# Antibody substitutions against a methyltransferase DNA binding domain

The target is the bacterial methylated-DNA-[protein]-cysteine S-methyltransferase DNA binding domain-containing protein.

Target sequence: MAPDRHQAIIDAIRDIPEGFVRTYGDVSPGAPRLSARLLATGQVPDGLPWWRVVRADGSLAVGEEQRQRLWAEGVPFKGNKVDLEIARIPHEP

Starting antibody Fv and first template, numbered sequentially along each chain: VH: QVQLQQSGPRLVRPSQTLSLTCAISGDSASISRHRYSWIRQSPSRGLEWLGRTHFFYPGRNDYAVSVKSRITVNPDTSRNQFTLQLNSVTPEDTALYYCARSDSTRHLLDIWGQGTLVTVSS VL: QSALTQPASVSGSPGQSITISCTGTSSNIGGYLFVSWYQQHPDKAPKVLLYEVSKRPSGVSSRFSGSKSGNTASLTISGLQAEDQADYHCSSPAGGGLAVFGGGTKLTVL

Every structure and binding outcome described here is computed, not measured.

## Heavy-chain Ser104 to Leu and Thr105 to Pro, light-chain Gly31 to Arg

How do these substitutions affect recognition of the target?

Predicted recognition suffers greatly. In the template, Ser104 lies against target Glu18 and hydrogen-bonds to target Arg52, while Thr105 rests on target Trp51. The backbones of Thr105 and Gly31 hydrogen-bond to target Arg69 and Gln68, respectively. The mutant cannot be placed reliably on the target, so its contacts are unknown and no single substitution can be blamed.

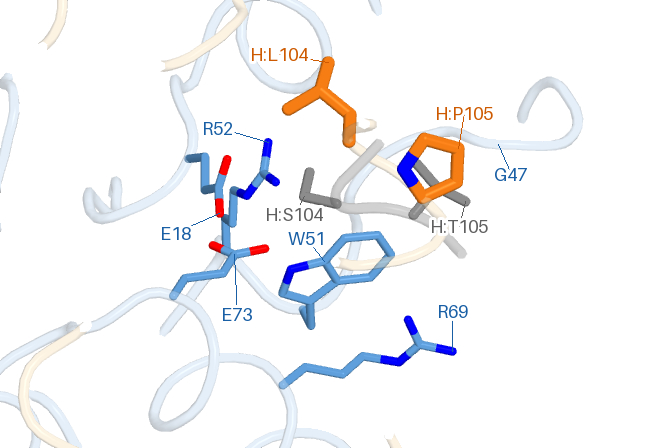
Heavy-chain Ser104 to Leu and Thr105 to Pro near target Glu18, Trp51, Arg52 and Arg69, with old side chains gray, new ones orange and target residues blue. In every panel, a dashed line is a polar contact in that particular model; the text goes by what most predictions agree on, which may be fewer bonds.

## Heavy-chain Arg35 to Ser

Does this mutant hold the target more firmly than the template does?

No, it is predicted to hold about as firmly. Arginine forms a salt bridge with target Glu18 and a hydrogen bond to the backbone of target Glu73. Serine hydrogen-bonds to Glu18 instead, and heavy-chain Phe56 settles against target Pro17, which may offset the losses. The template keeps arginine.

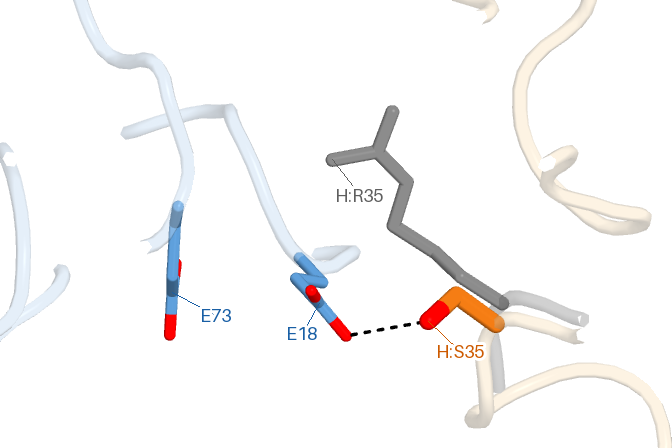
Heavy-chain Arg35 to Ser, with target Glu18 and Glu73.

## Light-chain Leu33 to Asn

Is this mutant a poorer binder than the template?

No, it is modelled as an equivalent binder. The backbone of Leu33 hydrogen-bonds to target Gln68, whereas asparagine makes no lasting contact. Light-chain Phe34 gains packing on target Ala72, and heavy-chain His54 loses packing on target Glu18. The backbone bond seems dispensable, but the template stays unchanged.

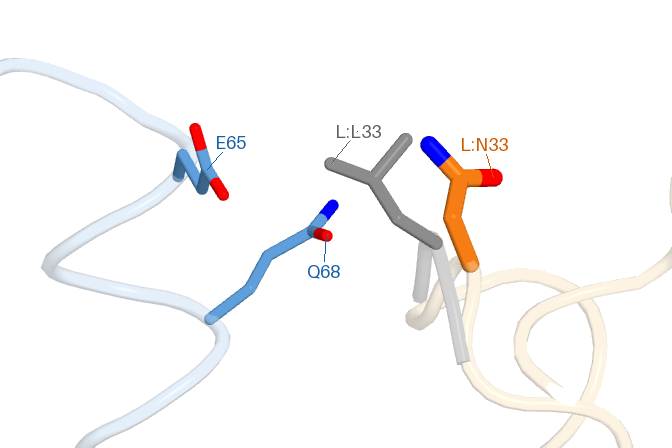
Light-chain Leu33 to Asn, with target Glu65 and Gln68.

## Heavy-chain Ser102 to Lys

Does binding get worse or better with this substitution?

Better, according to the prediction. Serine, in CDR-H3, only grazes target Glu18, but lysine lies against it and forms a salt bridge. A long, positive side chain probably suits this acidic residue. Heavy-chain Thr105 also gains contact with target Pro49, and light-chain Phe34 with target Ala72, although heavy-chain His54 lets go of target Glu18 and Phe20. This mutant becomes the template.

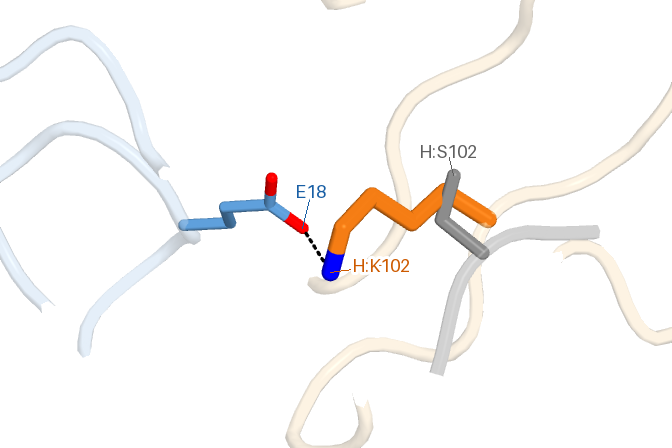
Heavy-chain Ser102 to Lys, with target Glu18.

## Heavy-chain Lys102 to Tyr

What does tyrosine here do to recognition?

Recognition is predicted to suffer. Tyrosine still leans on target Glu18 but has no charge for a salt bridge. Heavy-chain Arg35 picks up a bridge to that glutamate, while heavy-chain Thr105 loses target Pro49. Since lysine outperforms both serine and tyrosine, charge at position 102 appears to matter more than bulk. Lys102 stays.

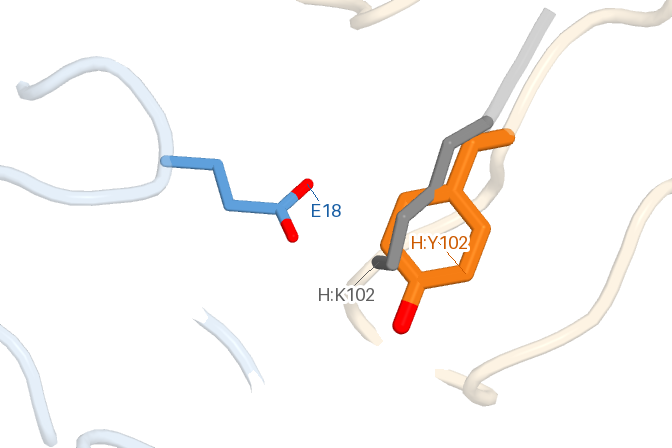
Heavy-chain Lys102 to Tyr, with target Glu18.

## Heavy-chain Ser32 to Arg, light-chain Gly95 to Ile and Gly96 to Asn

Do these substitutions leave the target bound more firmly?

Yes, more firmly in the model. Before and after, heavy-chain position 32 only brushes target Pro17, light-chain position 95 has no stable contact, and light-chain position 96 skims target Trp71 and Gly74. Light-chain Leu33 loses its backbone bond to target Gln68. The contacts do not explain the gain, and all three substitutions enter the template with no individual credit.

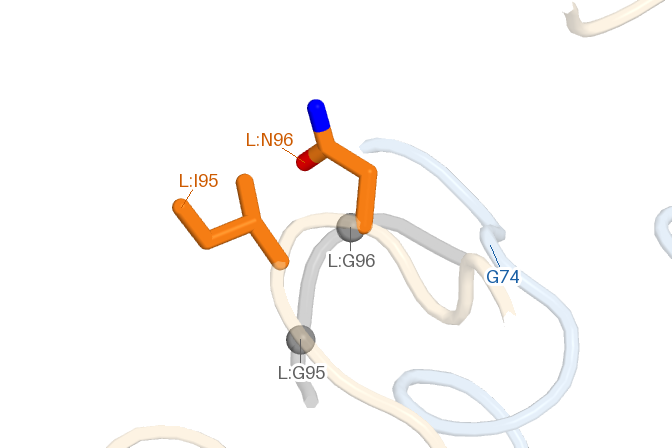
Light-chain Gly96 to Asn and Gly95 to Ile, with target Gly74.

## Heavy-chain Arg35 to Ser and His107 to Pro, light-chain Tyr32 to Phe

Does this combination make a poorer binder?

No, predicted binding is about equal. Ser35 hydrogen-bonds to target Glu18, where arginine packs against it. Pro107 gives up histidine's packing and hydrogen bond at target Ala72, and the light-chain ring at position 32 trades target Ala72 for Gln68 while staying on Trp71. New contacts from heavy-chain Phe56 to target Pro17 and Phe20 may compensate. None of the substitutions is kept.

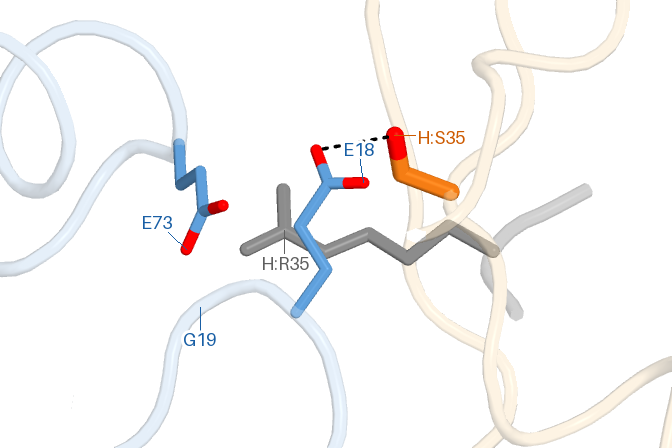
Heavy-chain Arg35 to Ser, with target Glu18, Gly19 and Glu73.

## Heavy-chain Arg60 to Ser, Lys102 to His and Thr105 to Val

Is binding worse or better with this mutant?

Far worse, the prediction suggests. In the template, Arg60 hydrogen-bonds to the backbone of target Gly19 and lies across target Phe20 and Ile86. Lys102 pairs with target Glu18, and Thr105 sits on target Pro49 and Trp51. No trustworthy bound arrangement emerges for the mutant. Shortening both basic side chains is a plausible cause, but the effects cannot be separated.

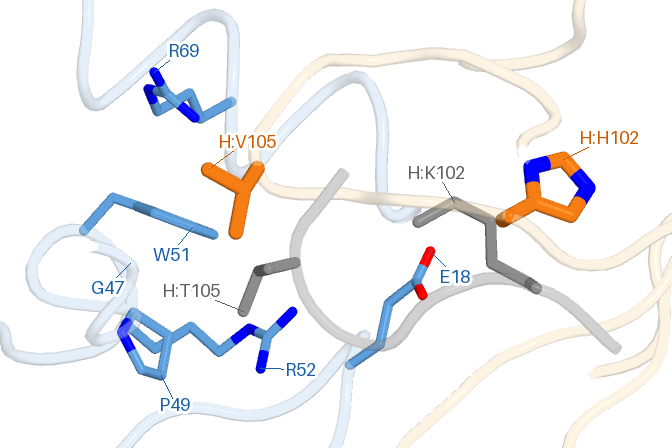
Heavy-chain Thr105 to Val and Lys102 to His, near target Glu18, Pro49 and Trp51.

## Heavy-chain Arg35 to Lys and Asp103 to Arg, light-chain Tyr32 to Phe

How well does this mutant recognise the target?

Computed recognition falls sharply. The template's Arg35 contacts target Glu18 and Glu73, Asp103 scarcely reaches target Glu18, and Tyr32 covers target Trp71 and Ala72. The mutant's position on the target is too uncertain to compare contacts. Reversing the charge beside heavy-chain Lys102 might disturb CDR-H3, though that substitution is not tested alone.

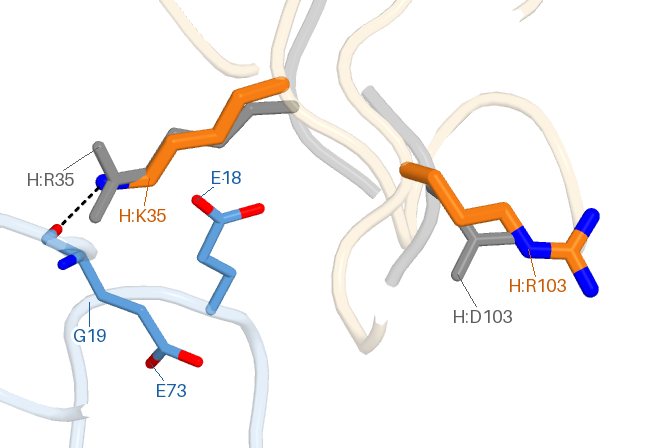
Heavy-chain Arg35 to Lys and Asp103 to Arg, with target Glu18, Gly19 and Glu73.

## Light-chain Phe34 to Met

Does methionine give a firmer hold on the target?

No, the expected hold is much the same. Phenylalanine, in CDR-L1, spans Gln68, Arg69 and Ala72 on a target helix, while methionine retains only Arg69. Heavy-chain His107 also loses its packing on Ala72. Light-chain Gly31 and Tyr32 take up contact with Gln68, perhaps making up the difference. Phe34 remains.

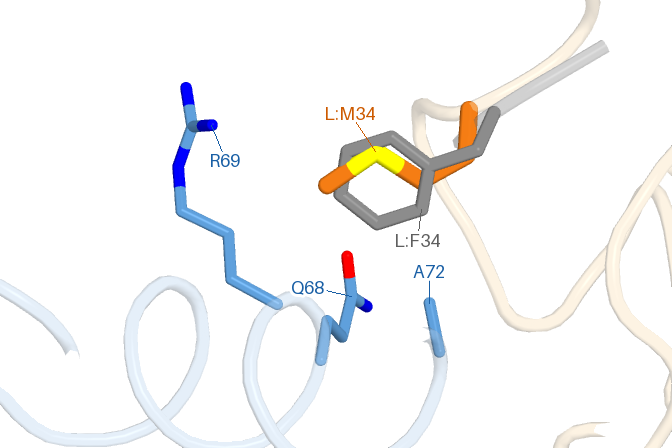
Light-chain Phe34 to Met, with target Gln68, Arg69 and Ala72.

## Light-chain Glu52 to Ala

Is the alanine mutant a poorer binder than the template?

Yes, it is predicted to be poorer. This CDR-L2 glutamate forms a salt bridge with target Arg69, and the short, neutral alanine makes no persistent contact. Heavy-chain Thr105 gains a backbone bond to Arg69 but leaves target Pro49 and Trp51. The charge pair probably helps seat the antibody against the helix, and Glu52 is retained.

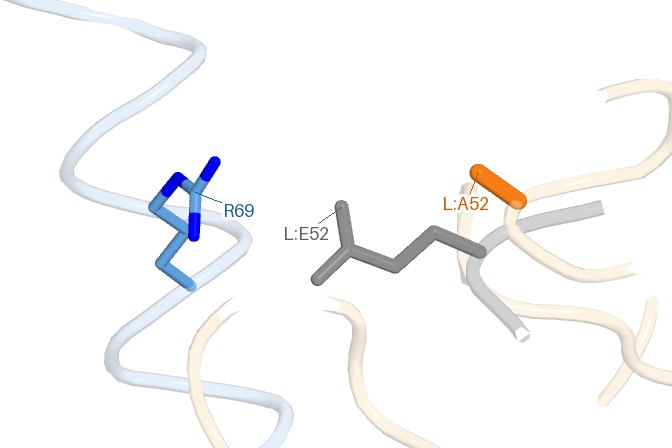
Light-chain Glu52 to Ala, with target Arg69.

## Heavy-chain Arg60 to Leu

Does leucine here make binding worse or better?

Much worse, as modelled. Leucine preserves this CDR-H2 position's packing against target Phe20 and Ile86, but its side chain cannot hydrogen-bond to the backbone of target Gly19. Heavy-chain His107 also loses packing on target Ala72. Hydrophobic contact alone seems insufficient here, which points to a role for arginine's polar, charged tip. Arg60 stays.

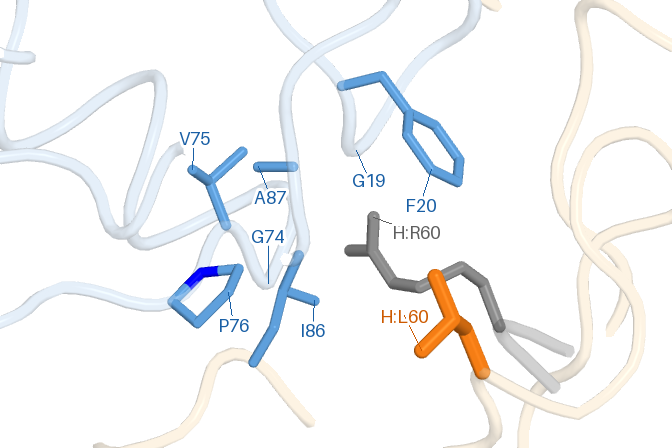
Heavy-chain Arg60 to Leu, near target Gly19, Phe20 and Ile86.

## Light-chain Ala99 to Trp

What is the effect of this substitution on recognition?

Predicted recognition improves. Neither alanine nor tryptophan at this CDR-L3 position touches the target consistently, so the contacts offer no explanation. The large ring might steady neighbouring antibody loops, but that is conjecture. Trp99 joins the template.

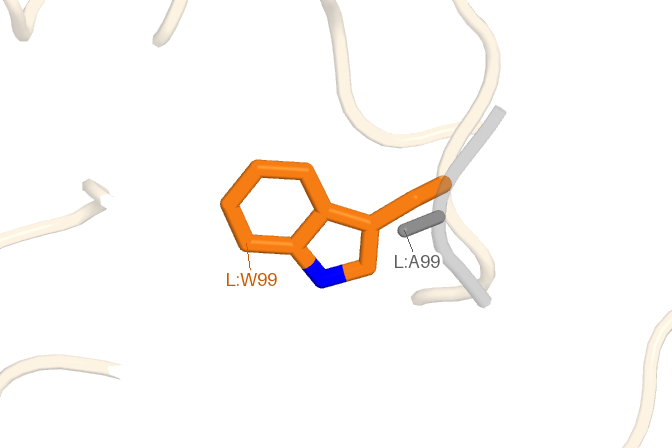
Light-chain Ala99 to Trp, with no target residue near enough to be drawn.

## Heavy-chain His54 to Leu

Is the target bound more firmly with leucine here?

No, it is predicted to be bound less firmly. Histidine, in CDR-H2, rests on target Pro17, and leucine reaches target Phe20 as well. However, a salt bridge to target Glu18 passes from heavy-chain Arg35 to heavy-chain Arg52, and heavy-chain Lys102 comes near the like charge of target Arg52. This rearrangement may outweigh the added packing. His54 is kept.

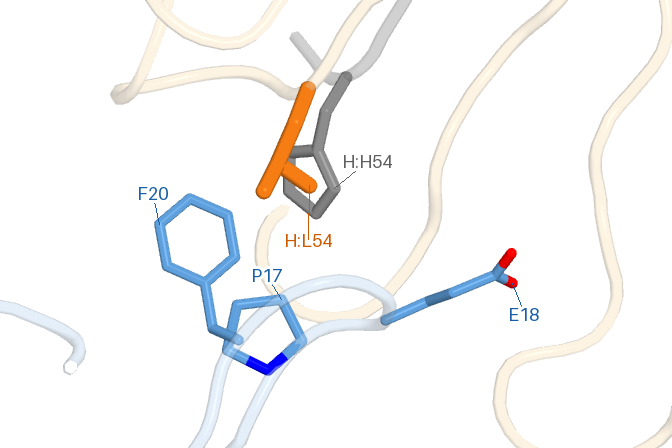
Heavy-chain His54 to Leu, with target Pro17, Glu18 and Phe20.

## Light-chain Tyr32 to Phe

Does this substitution on its own make a poorer binder?

Yes, a poorer one by computation. Both rings sit against target Trp71 and Ala72, so the contacts do not reveal why losing the hydroxyl matters. The same substitution shows no net cost alongside heavy-chain Ser35 and Pro107 in an earlier template, so its effect may depend on context. Tyrosine stays.

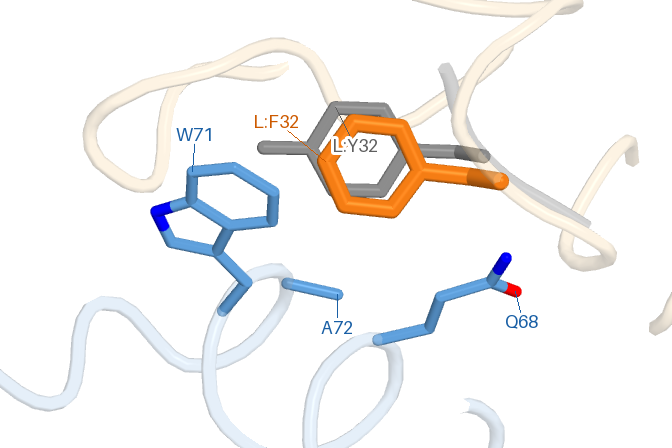
Light-chain Tyr32 to Phe, with target Gln68, Trp71 and Ala72.

## Heavy-chain Arg32 to Gln and Arg35 to Tyr, light-chain Leu33 to Ile

Does binding get worse or better with these together?

It is expected to get far worse. Tyr35 still meets target Glu18 but lacks arginine's salt bridge to it and the bond to the target Glu73 backbone. Gln32 loses a faint contact with target Pro17, Ile33 remains peripheral, and heavy-chain Arg60 slips off target Ile86. Because serine is tolerated at position 35, lost charge there is unlikely to be the whole story; tyrosine's bulk or the other substitutions may contribute.

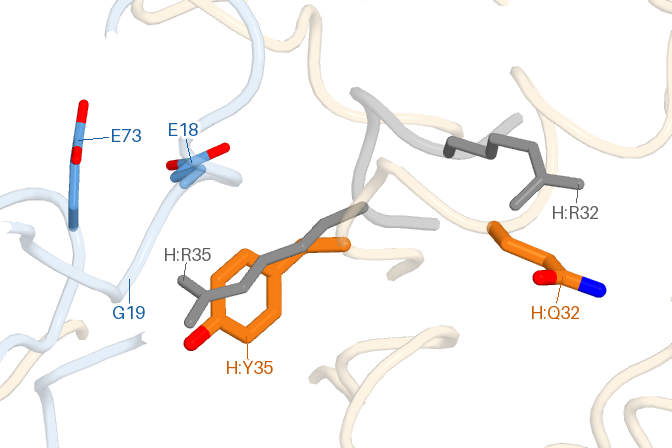
Heavy-chain Arg35 to Tyr and Arg32 to Gln, with target Glu18, Gly19 and Glu73.

## Heavy-chain Ser104 to Gln, light-chain Gly31 to Val and Gly97 to Arg

How does recognition respond to these substitutions?

It suffers badly in the prediction. Gln104 keeps its backbone bond to target Arg52 and adds a hydrogen bond to the target Arg14 backbone. Where the glycines make only glancing contact, Val31 bonds through its backbone to target Gln68 and Arg97 presses on target Gly74. Yet heavy-chain Arg35 loses its salt bridge with target Glu18. Larger residues may strain these loops, though the contacts do not account for so large a drop.

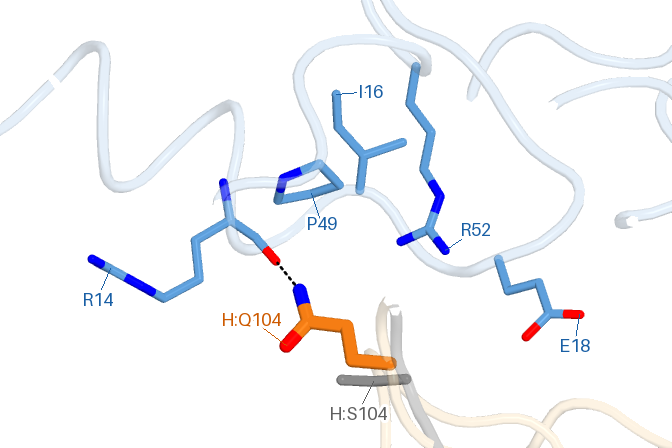
Heavy-chain Ser104 to Gln, near target Arg14, Glu18 and Arg52.

## Heavy-chain Arg35 to Tyr, Arg52 to Tyr and Arg60 to Trp

Do these aromatic residues hold the target more firmly?

No, the predicted hold is far weaker. In the template, Arg35 engages target Glu18 and Glu73, heavy-chain Arg52 lightly touches target Glu73 and Gly74, and Arg60 engages target Gly19, Phe20 and Ile86. The mutant yields no dependable complex. Exchanging flexible positive side chains for bulky rings probably suits this partly acidic surface poorly, and the template stands.

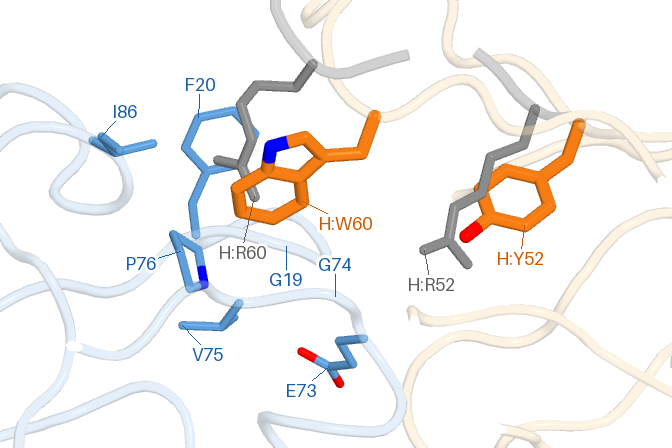
Heavy-chain Arg60 to Trp and Arg52 to Tyr, near target Gly19, Phe20, Glu73 and Ile86.

## The resulting design

The best design carries heavy-chain Ser32 to Arg and Ser102 to Lys, with light-chain Gly95 to Ile, Gly96 to Asn and Ala99 to Trp. It is predicted to bind far better than the starting antibody, and its interface is modelled with confidence.

Final sequence: VH: QVQLQQSGPRLVRPSQTLSLTCAISGDSASIRRHRYSWIRQSPSRGLEWLGRTHFFYPGRNDYAVSVKSRITVNPDTSRNQFTLQLNSVTPEDTALYYCARKDSTRHLLDIWGQGTLVTVSS VL: QSALTQPASVSGSPGQSITISCTGTSSNIGGYLFVSWYQQHPDKAPKVLLYEVSKRPSGVSSRFSGSKSGNTASLTISGLQAEDQADYHCSSPAINGLWVFGGGTKLTVL

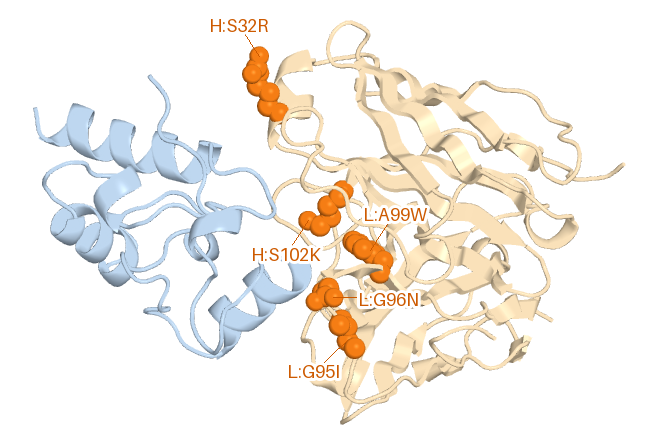
The whole final complex, with the target pale blue, the antibody pale orange and side chains that differ from the start as orange spheres.

## What this target wants from a binder

At the target loop from Pro17 to Phe20, the predictions favor long, positive side chains that both pack and make polar bonds. Heavy-chain Lys102 pairs with target Glu18, and heavy-chain Arg60 bonds to the target Gly19 backbone while covering Phe20 and Ile86. Heavy-chain Arg35 also engages Glu18, although a hydrogen-bonding serine does about as well. Heavy-chain His54 and Tyr57 supply rings against target Pro17.

Along the target helix from Gln68 to Ala72, they favor an acidic light-chain Glu52 opposite Arg69, light-chain Tyr32 against Trp71 and Ala72, and phenylalanine or methionine at light-chain position 34. Nearby, the small heavy-chain Ser104 and Thr105 meet target Pro49, Trp51 and Arg52. Light-chain Trp99 is also favored, as is the group of heavy-chain Arg32 with light-chain Ile95 and Asn96, despite little or no direct contact.

The predictions argue against leucine at heavy-chain 54 or 60, tyrosine at heavy-chain 102, alanine at light-chain 52 and a lone change to phenylalanine at light-chain 32. Combinations that enlarge heavy-chain Ser104, make heavy-chain Asp103 positive or replace the interface arginines with aromatic rings also fare poorly, though no one substitution in them is shown to be responsible.